The starting design is a 91-residue minibinder that rests its second and third helices against a largely helical patch of a phosphopantetheine-binding protein from Burkholderia.

Target sequence: MNPPLEIPHVQRIDHVVASVVAAVLGRDDVGPDDDFFVLGGSSISAALVSTQLEARLGHEVPLRLLFDNPCLRIFSEKLAESMNVAAQ

Starting binder sequence: MSPRELYEIWLKKALEKIEKEIEKYRPYLTKEDLEELEKDKKQLIKDLEKLVKIAEKAEDPEYKAEFIKTLRKYIFFLYEFLKEKARKAAQ

Co-folded model of the target and the binder:
Amino acid sequence: MNPPLEIPHVQRIDHVVASVVAAVLGRDDVGPDDDFFVLGGSSISAALVSTQLEARLGHEVPLRLLFDNPCLRIFSEKLAESMNVAAQ
Amino acid sequence: MSPRELYEIWLKKALEKIEKEIEKYRPYLTKEDLEELEKDKKQLIKDLEKLVKIAEKAEDPEYKAEFIKTLRKYIFFLYEFLKEKARKAAQ
Repeated sequence: MNPPLEIPHVQRIDHVVASVVAAVLGRDDVGPDDDFFVLGGSSISAALVSTQLEARLGHEVPLRLLFDNPCLRIFSEKLAESMNVAAQ
Repeated sequence: MSPRELYEIWLKKALEKIEKEIEKYRPYLTKEDLEELEKDKKQLIKDLEKLVKIAEKAEDPEYKAEFIKTLRKYIFFLYEFLKEKARKAAQ
């Protein structure tokens, strides 16, 4: 269990996620409490976000993770968890 | 190989695998379950066609490669989504 040690890491992932989602959706108002699909995301843009996040993070980002967790905060938390487990 | 050629090969293989998975569960699936799976499959294929068209029109090689990777990820998602949906419906 690494939540306290990963707080700065999660915040960094939050920023990368928001940046990529903002770029893909053409918006400048993306925050962690936003729902990807409410923001106007689609299955197509979700797949593109997943691809771009992999390039940025150097870590696998399954498309399913975003579909199952459309709240960007929760998505970022689960992505960070998967990256932390892989590092161990 | 062109984005469309890769797409056709990958999709054909994914659909064959999905049909085999659905057949495993068919005795446990209602008519409504099968109709819903078919509806979802058709919608996912419609989304894939949009991605293929974008990849075909991309002139920048790096951007084209990005869309080809995105196509592959979405086809894998289509397979996983339909497989899991069939499995859950059969419970």

From helix 2, binder D47, K50 and L51 gather around target I44. Helix 3 supplies the rest, running from E66 beside target Q52, through T70, K73 and Y74, to F77 against target L63, R64 and F67. All structures and changes in binding described here are computed, not measured. Each round alters the best binder so far, called the reference.

## Round 1: positions 51 and 77

With L to S at position 51 and F to L at position 77, the binder may well hold the target far less avidly, by prediction. In the reference, L51 touches target I44 and F77 lies against target L63, R64 and F67. The variant cannot be placed reliably. Both substitutions remove nonpolar surface, and either could be responsible.

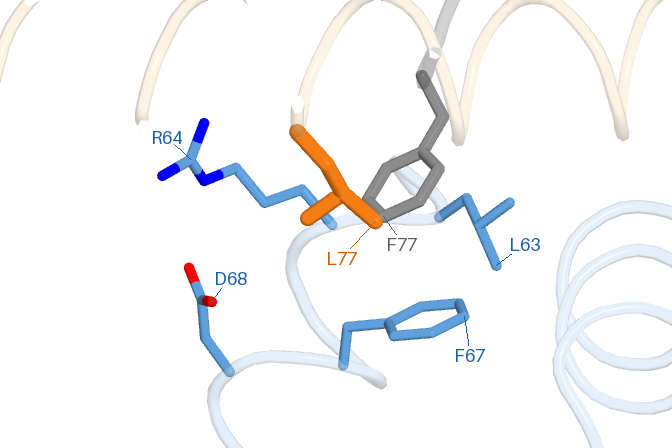
F to L at position 77, overlaid on the reference pose near target L63, R64 and F67, with the old side chain gray, the new one orange and target residues blue. These views use one predicted model apiece and draw its polar contacts as dashes; only those that persist from model to model count as bonds in the text.

## Round 2: position 70

T to M at position 70 is predicted to weaken binding greatly. Binder T70 fits against target A47 and L48 and hydrogen-bonds to T51. Methionine lacks the hydroxyl and is probably too long for this space; no dependable bound arrangement emerges.

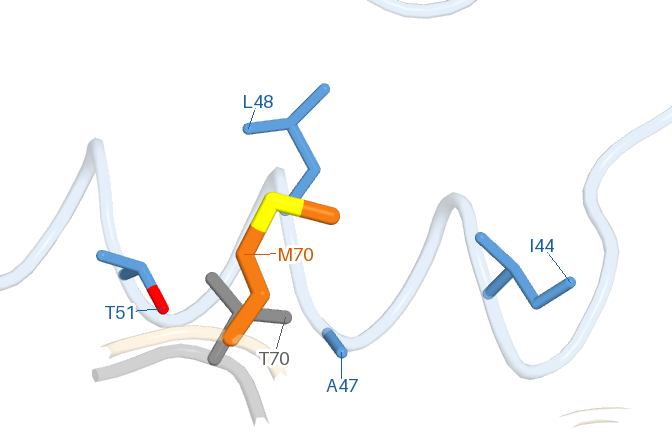
T to M at position 70, with target I44, A47, L48 and T51.

## Round 3: position 73

If K to R at position 73 is introduced, the computed verdict is severe impairment. Binder K73 lies along target S50 and T51, forms a salt bridge with E54, and hydrogen-bonds to S50 and the backbone of V61. Arginine keeps the charge yet leaves the docking uncertain, suggesting that its broad guanidinium group fits poorly among partners surrounding a compact ammonium group.

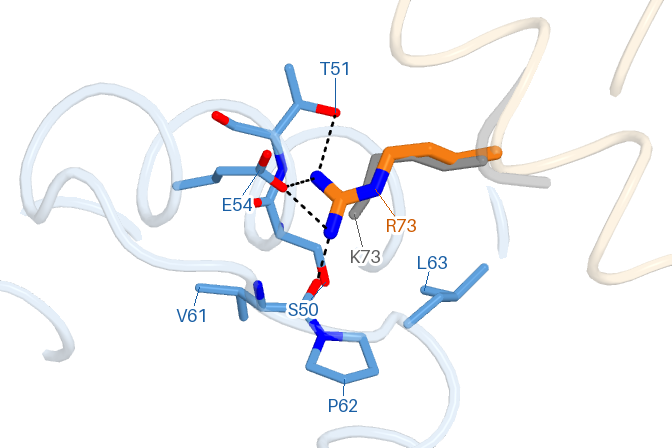
K to R at position 73, with target S50, T51, E54 and V61.

## Round 4: position 73

The modelled outcome of Y replacing K at position 73 is a greatly destabilized complex. Tyrosine cannot reproduce the lysine's salt bridge to target E54, and its ring may crowd S50 and V61, although the variant's own contacts are unresolved.

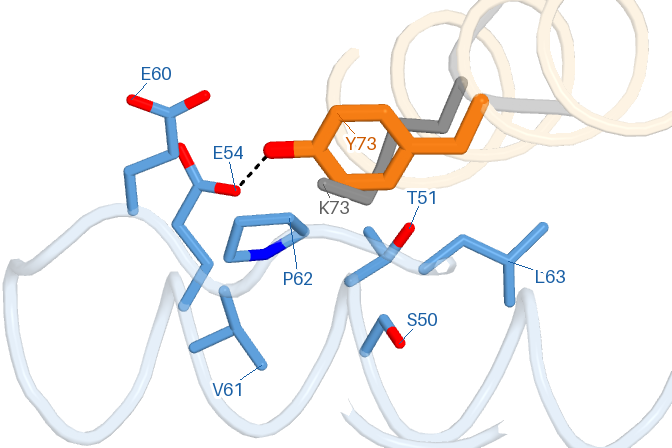
K to Y at position 73, with target S50, T51, E54 and V61.

## Round 5: position 66

Given E to F at position 66, the variant is expected to surpass the reference by a wide margin. The glutamate touches only target Q52, whereas the phenylalanine reaches L48, T51 and Q52. The ring plausibly buries the leucine side chain and threonine methyl group, outweighing a lost contact between binder K50 and target I44. This variant becomes the reference.

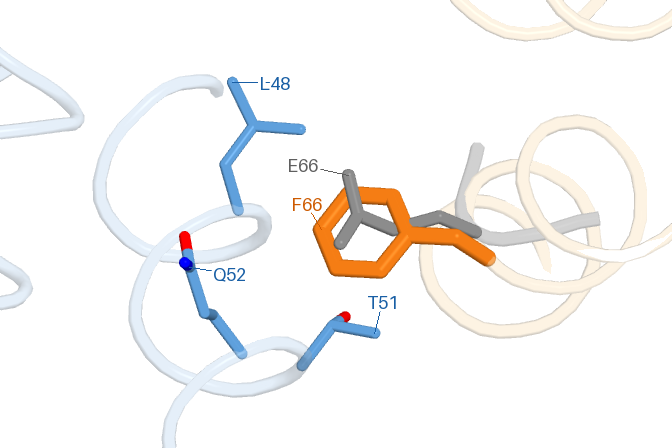
E to F at position 66, with target L48, T51 and Q52.

## Round 6: positions 51, 73, 81 and 84

With L to P at position 51, K to D at 73, F to H at 81 and E to Y at 84, the binder is predicted to bind far less avidly. No reliable complex emerges. Aspartate would put a negative charge near target E54, proline may distort helix 2, and histidine may weaken the contact binder F81 makes with target F67. Binder E84 only grazes target R64. The effects cannot be separated.

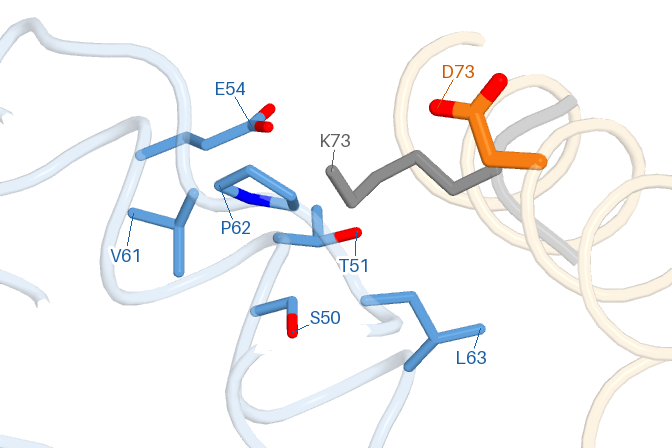
K to D at position 73, with target S50, T51, E54 and V61.

## Round 7: positions 50 and 55

K to E at position 50, together with A to I at position 55, weakens predicted binding. Binder E50 meets target I44 more fully than the lysine does, binder Y74 gains contact with target L63, and position 55 has no lasting target contact in either form. These contacts do not explain the decline.

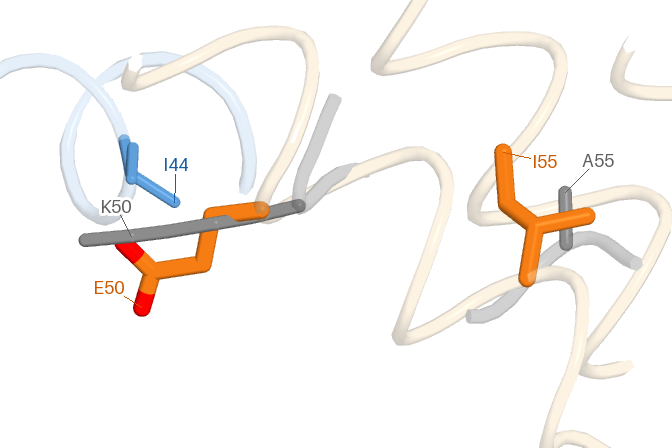
K to E at position 50 and A to I at position 55, with target I44.

## Round 8: position 70

If T to A at position 70 is introduced, the predicted verdict is impairment. Alanine gives up the hydrogen bond to target T51 and only brushes A47, L48 and T51. Binder K50 and L51 gain contact with target I44, and binder Y74 with target A47, but apparently without compensating in this setting.

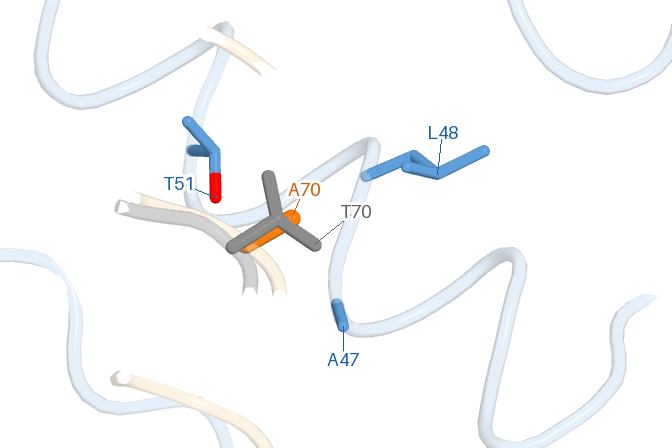
T to A at position 70, with target A47, L48 and T51.

## Round 9: positions 51, 69, 73 and 77

The computed outcome of L to I at position 51, K to H at both 69 and 73, and F to Y at 77 is a much less stable complex. In the reference, K69 touches target T51, K73 pairs with target E54 and F77 covers target L63, R64 and F67. The variant's placement is uncertain. Histidine, shorter than lysine and mostly neutral, probably serves poorly, though the other substitutions may contribute.

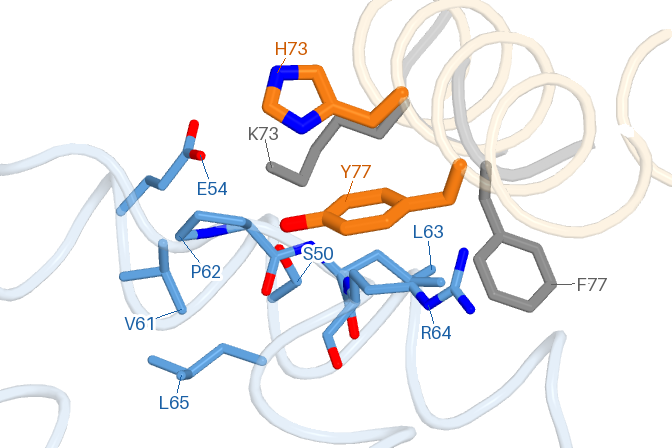
K to H at position 73 and F to Y at position 77, overlaid on the reference pose near target S50, E54, L63 and R64.

## Round 10: positions 33, 50, 67 and 74

Given D to N at position 33, K to E at 50, F to L at 67 and Y to L at 74, the variant is expected to outdo the reference. Binder L74 contacts target S43 and I44, where the tyrosine meets only S43. Binder E50 settles against target I44, and binder D47 regains a hydrogen bond to target S43 seen in the starting design. Meanwhile L67 retains little of the contact with target L48, and position 33 stays outside the interface.

A closer fit around target S43 and I44 may explain the gain, but no single substitution can be credited. All four are carried forward.

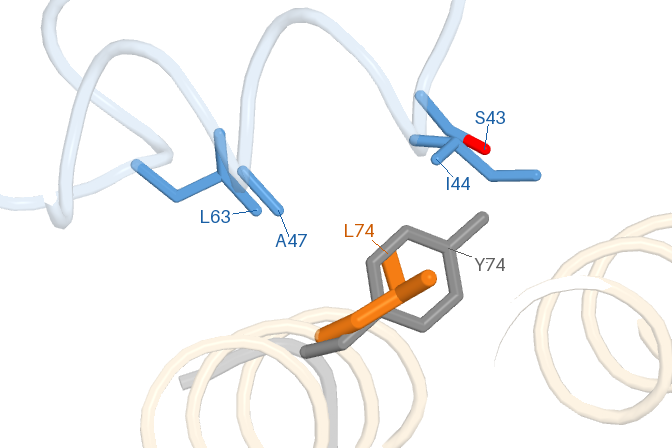
Y to L at position 74, with target S43, I44, A47 and L63.

## Round 11: positions 50, 51, 66 and 73

With E to R at position 50, L to Q at 51, F to L at 66 and K to R at 73, the modelled binder may well bind far less avidly. Its position on the target is unresolved. The substitutions alter two neighbors of target I44, remove the ring over target L48 and repeat the arginine that is damaging alone in round 3.

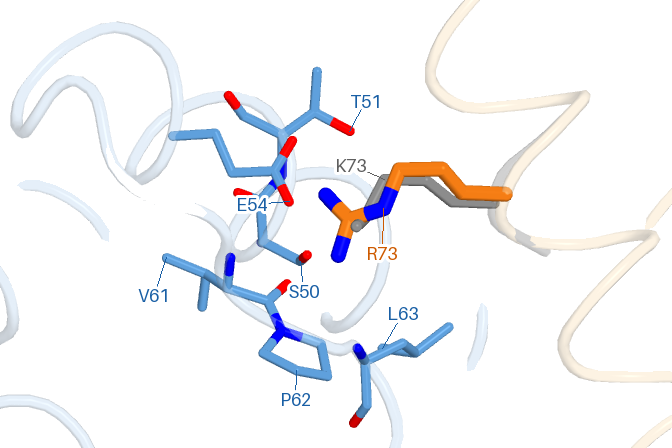
K to R at position 73, overlaid on the reference pose near target S50, T51, E54 and V61.

## Round 12: positions 47 and 66

D to M at position 47, combined with F to L at position 66, sharply weakens computed binding. Binder M47 touches target S43 and I44 but lacks the aspartate's hydrogen bond, while L66 keeps target T51 and Q52 but no longer reaches L48. Binder E50 also loses target I44 and binder K73 loses target T51, although L74 gains target A47. Either substitution could account for the loss.

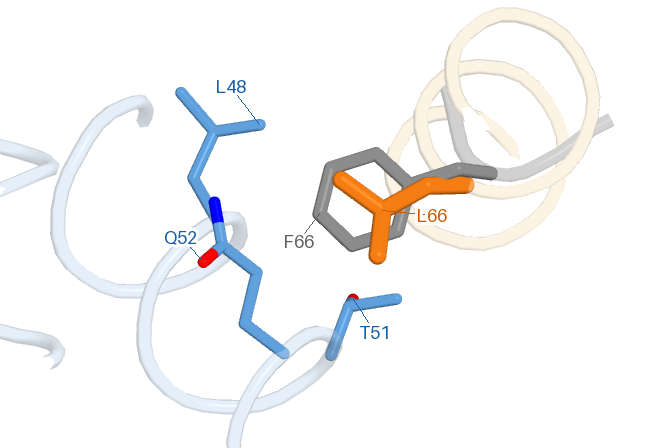
F to L at position 66, with target L48, T51 and Q52.

## Round 13: positions 33, 67, 70 and 74

If N to D at position 33, L to Y at 67, T to A at 70 and L to Y at 74 are introduced, the prediction is severe impairment. Binder A70 touches only target A47, losing L48 and the hydrogen bond to T51. Binder Y74 trades target I44 for A47, and D47 loses its hydrogen bond to target S43. Fuller contacts of Y67 with target L48 and of L51 with target I44 seem insufficient to offset this. Position 33 still has no lasting contact.

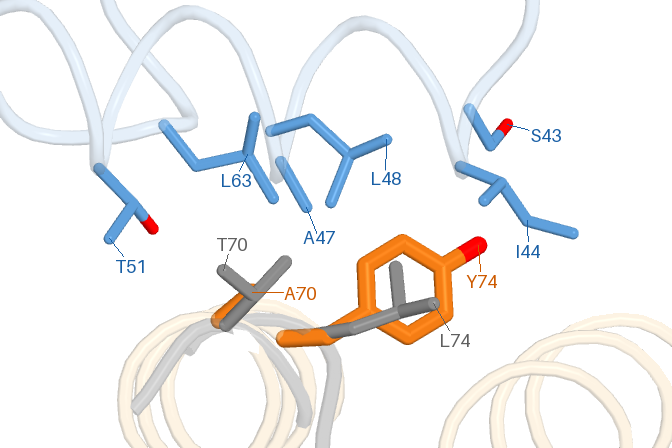
L to Y at position 74 and T to A at position 70, with target S43, I44, A47, L48 and T51.

## Round 14: positions 47, 73, 74 and 80

The predicted outcome of D to G at position 47, K to S at 73, L to V at 74 and E to D at 80 is a greatly destabilized complex. No trustworthy arrangement is found. Every side chain is shortened, which probably removes the bonds from D47 to target S43 and from K73 to target E54, and may loosen the fit of position 74 against target I44. Binder E80 only skims target R64 to begin with.

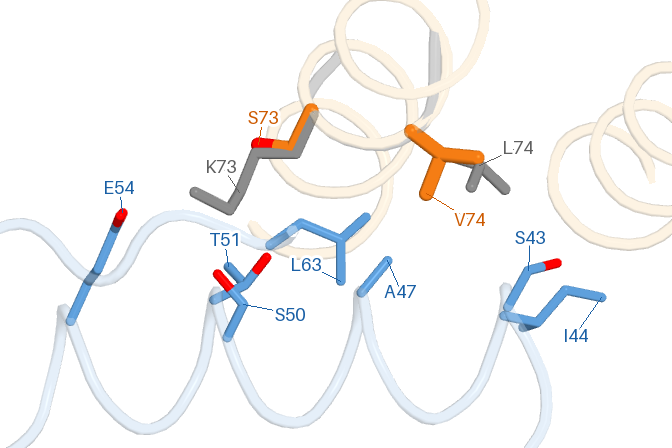
K to S at position 73 and L to V at position 74, overlaid on the reference pose near target S43, I44, S50 and E54.

## Round 15: positions 18 and 70

Given I to A at position 18 and T to A at position 70, the variant is expected to bind better than the reference. Binder A70 loses the hydrogen bond to target T51 but stays seated on A47 and L48, and K73 adds close packing to its salt bridge with target E54. Position 18, in helix 1, makes no sustained target contact before or after.

Alanine at 70 fares worse alone in round 8, so its effect probably depends on context, perhaps the round 10 substitutions or a shift within the binder caused by A18. Both substitutions enter the reference.

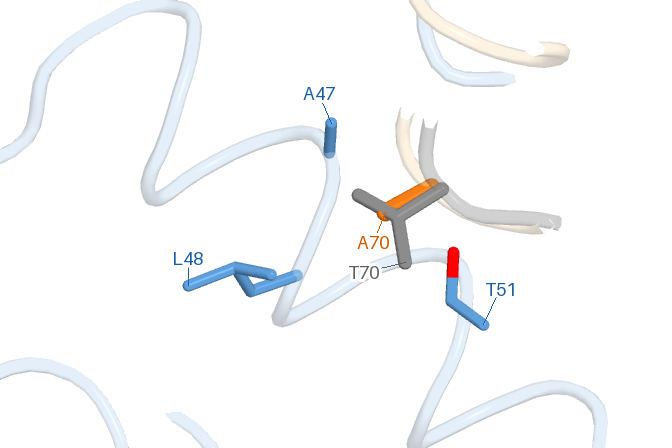
T to A at position 70, with target A47, L48 and T51.

## Round 16: position 70

With A to Y at position 70, the binder is predicted to engage the target far less avidly. Alanine sits directly against target A47 and L48, and the tyrosine variant has no convincing placement. As with methionine, the likely cause is a lack of room.

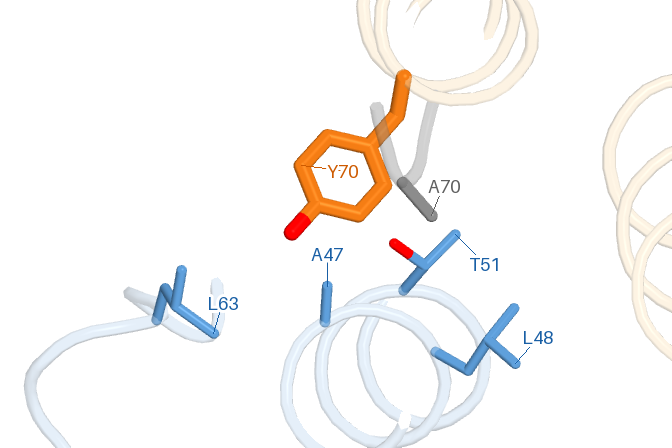
A to Y at position 70, with target A47, L48, T51 and L63.

## Round 17: positions 50, 67, 73 and 74

E to V at position 50, L to P at 67, K to R at 73 and L to F at 74 together weaken modelled binding greatly. In the reference, E50 and L74 both touch target I44, while L67 grazes target L48. The new contacts cannot be assigned, but arginine again replaces the lysine paired with target E54, and proline may disrupt helix 3 next to F66.

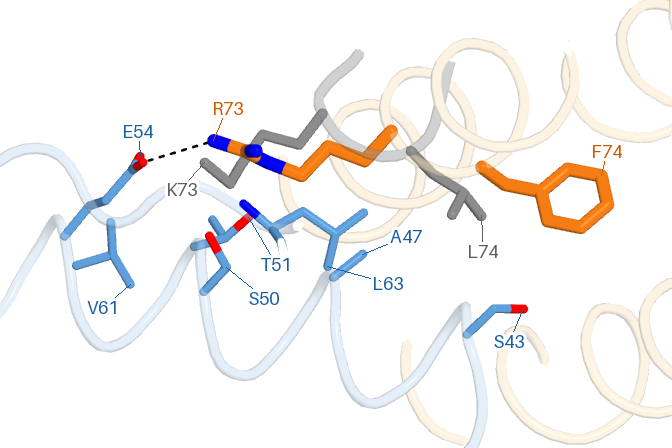
K to R at position 73 and L to F at position 74, with target S43, A47, S50, E54 and V61.

## Round 18: positions 51 and 67

If L to M at position 51 and L to G at position 67 are introduced, the computed verdict is impairment. Binder M51 makes fuller contact with target I44, while G67 loses the leucine's light touch on target L48. Glycine may also destabilize helix 3, though neither substitution is tested alone.

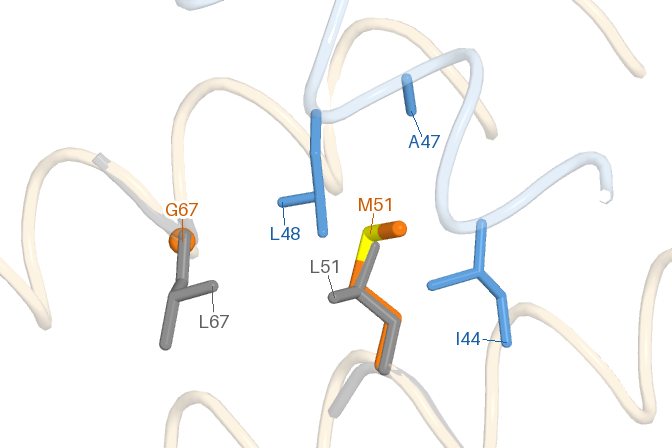
L to M at position 51 and L to G at position 67, with target I44, A47 and L48.

## The resulting design

The best design is the round 15 variant, predicted to bind far better than the start, with a confidently modelled interface. It carries A18, N33, E50, F66, L67, A70 and L74.

Final binder sequence: MSPRELYEIWLKKALEKAEKEIEKYRPYLTKENLEELEKDKKQLIKDLEELVKIAEKAEDPEYKAFLIKALRKLIFFLYEFLKEKARKAAQ

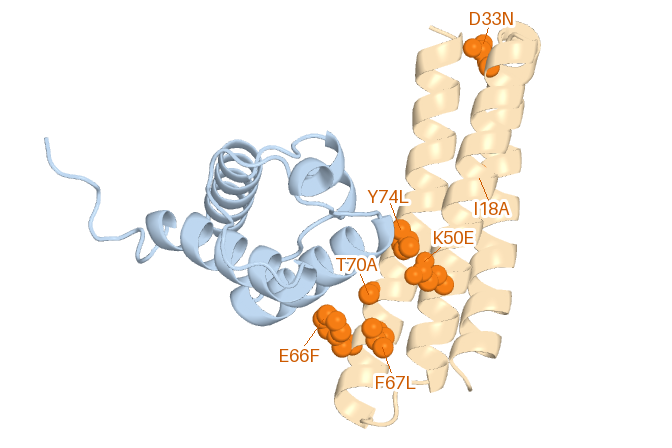
The whole final complex, with the target pale blue, the binder pale orange and side chains that differ from the start as orange spheres.

The predictions favor an interface carried mainly by binder helix 3. The clearest preferences are phenylalanine at 66, spanning target L48, T51 and Q52; lysine at 73, joining target S50, E54 and the V61 backbone; and a small residue at 70 against target A47 and L48, either threonine or alanine according to context.

Other preferences rest on combined substitutions and are less certain. They include aspartate at 47 to hydrogen-bond with target S43, leucine at 74 against target S43 and I44, and phenylalanine at 77 over target L63, R64 and F67. Binder E50 and K69 complete the interface at target I44 and T51, respectively.

The predictions disfavor bulky side chains at 70 and every tested replacement of K73, even arginine. More tentatively, they also disfavor shrinking F66 or placing proline or glycine within the two contacting helices.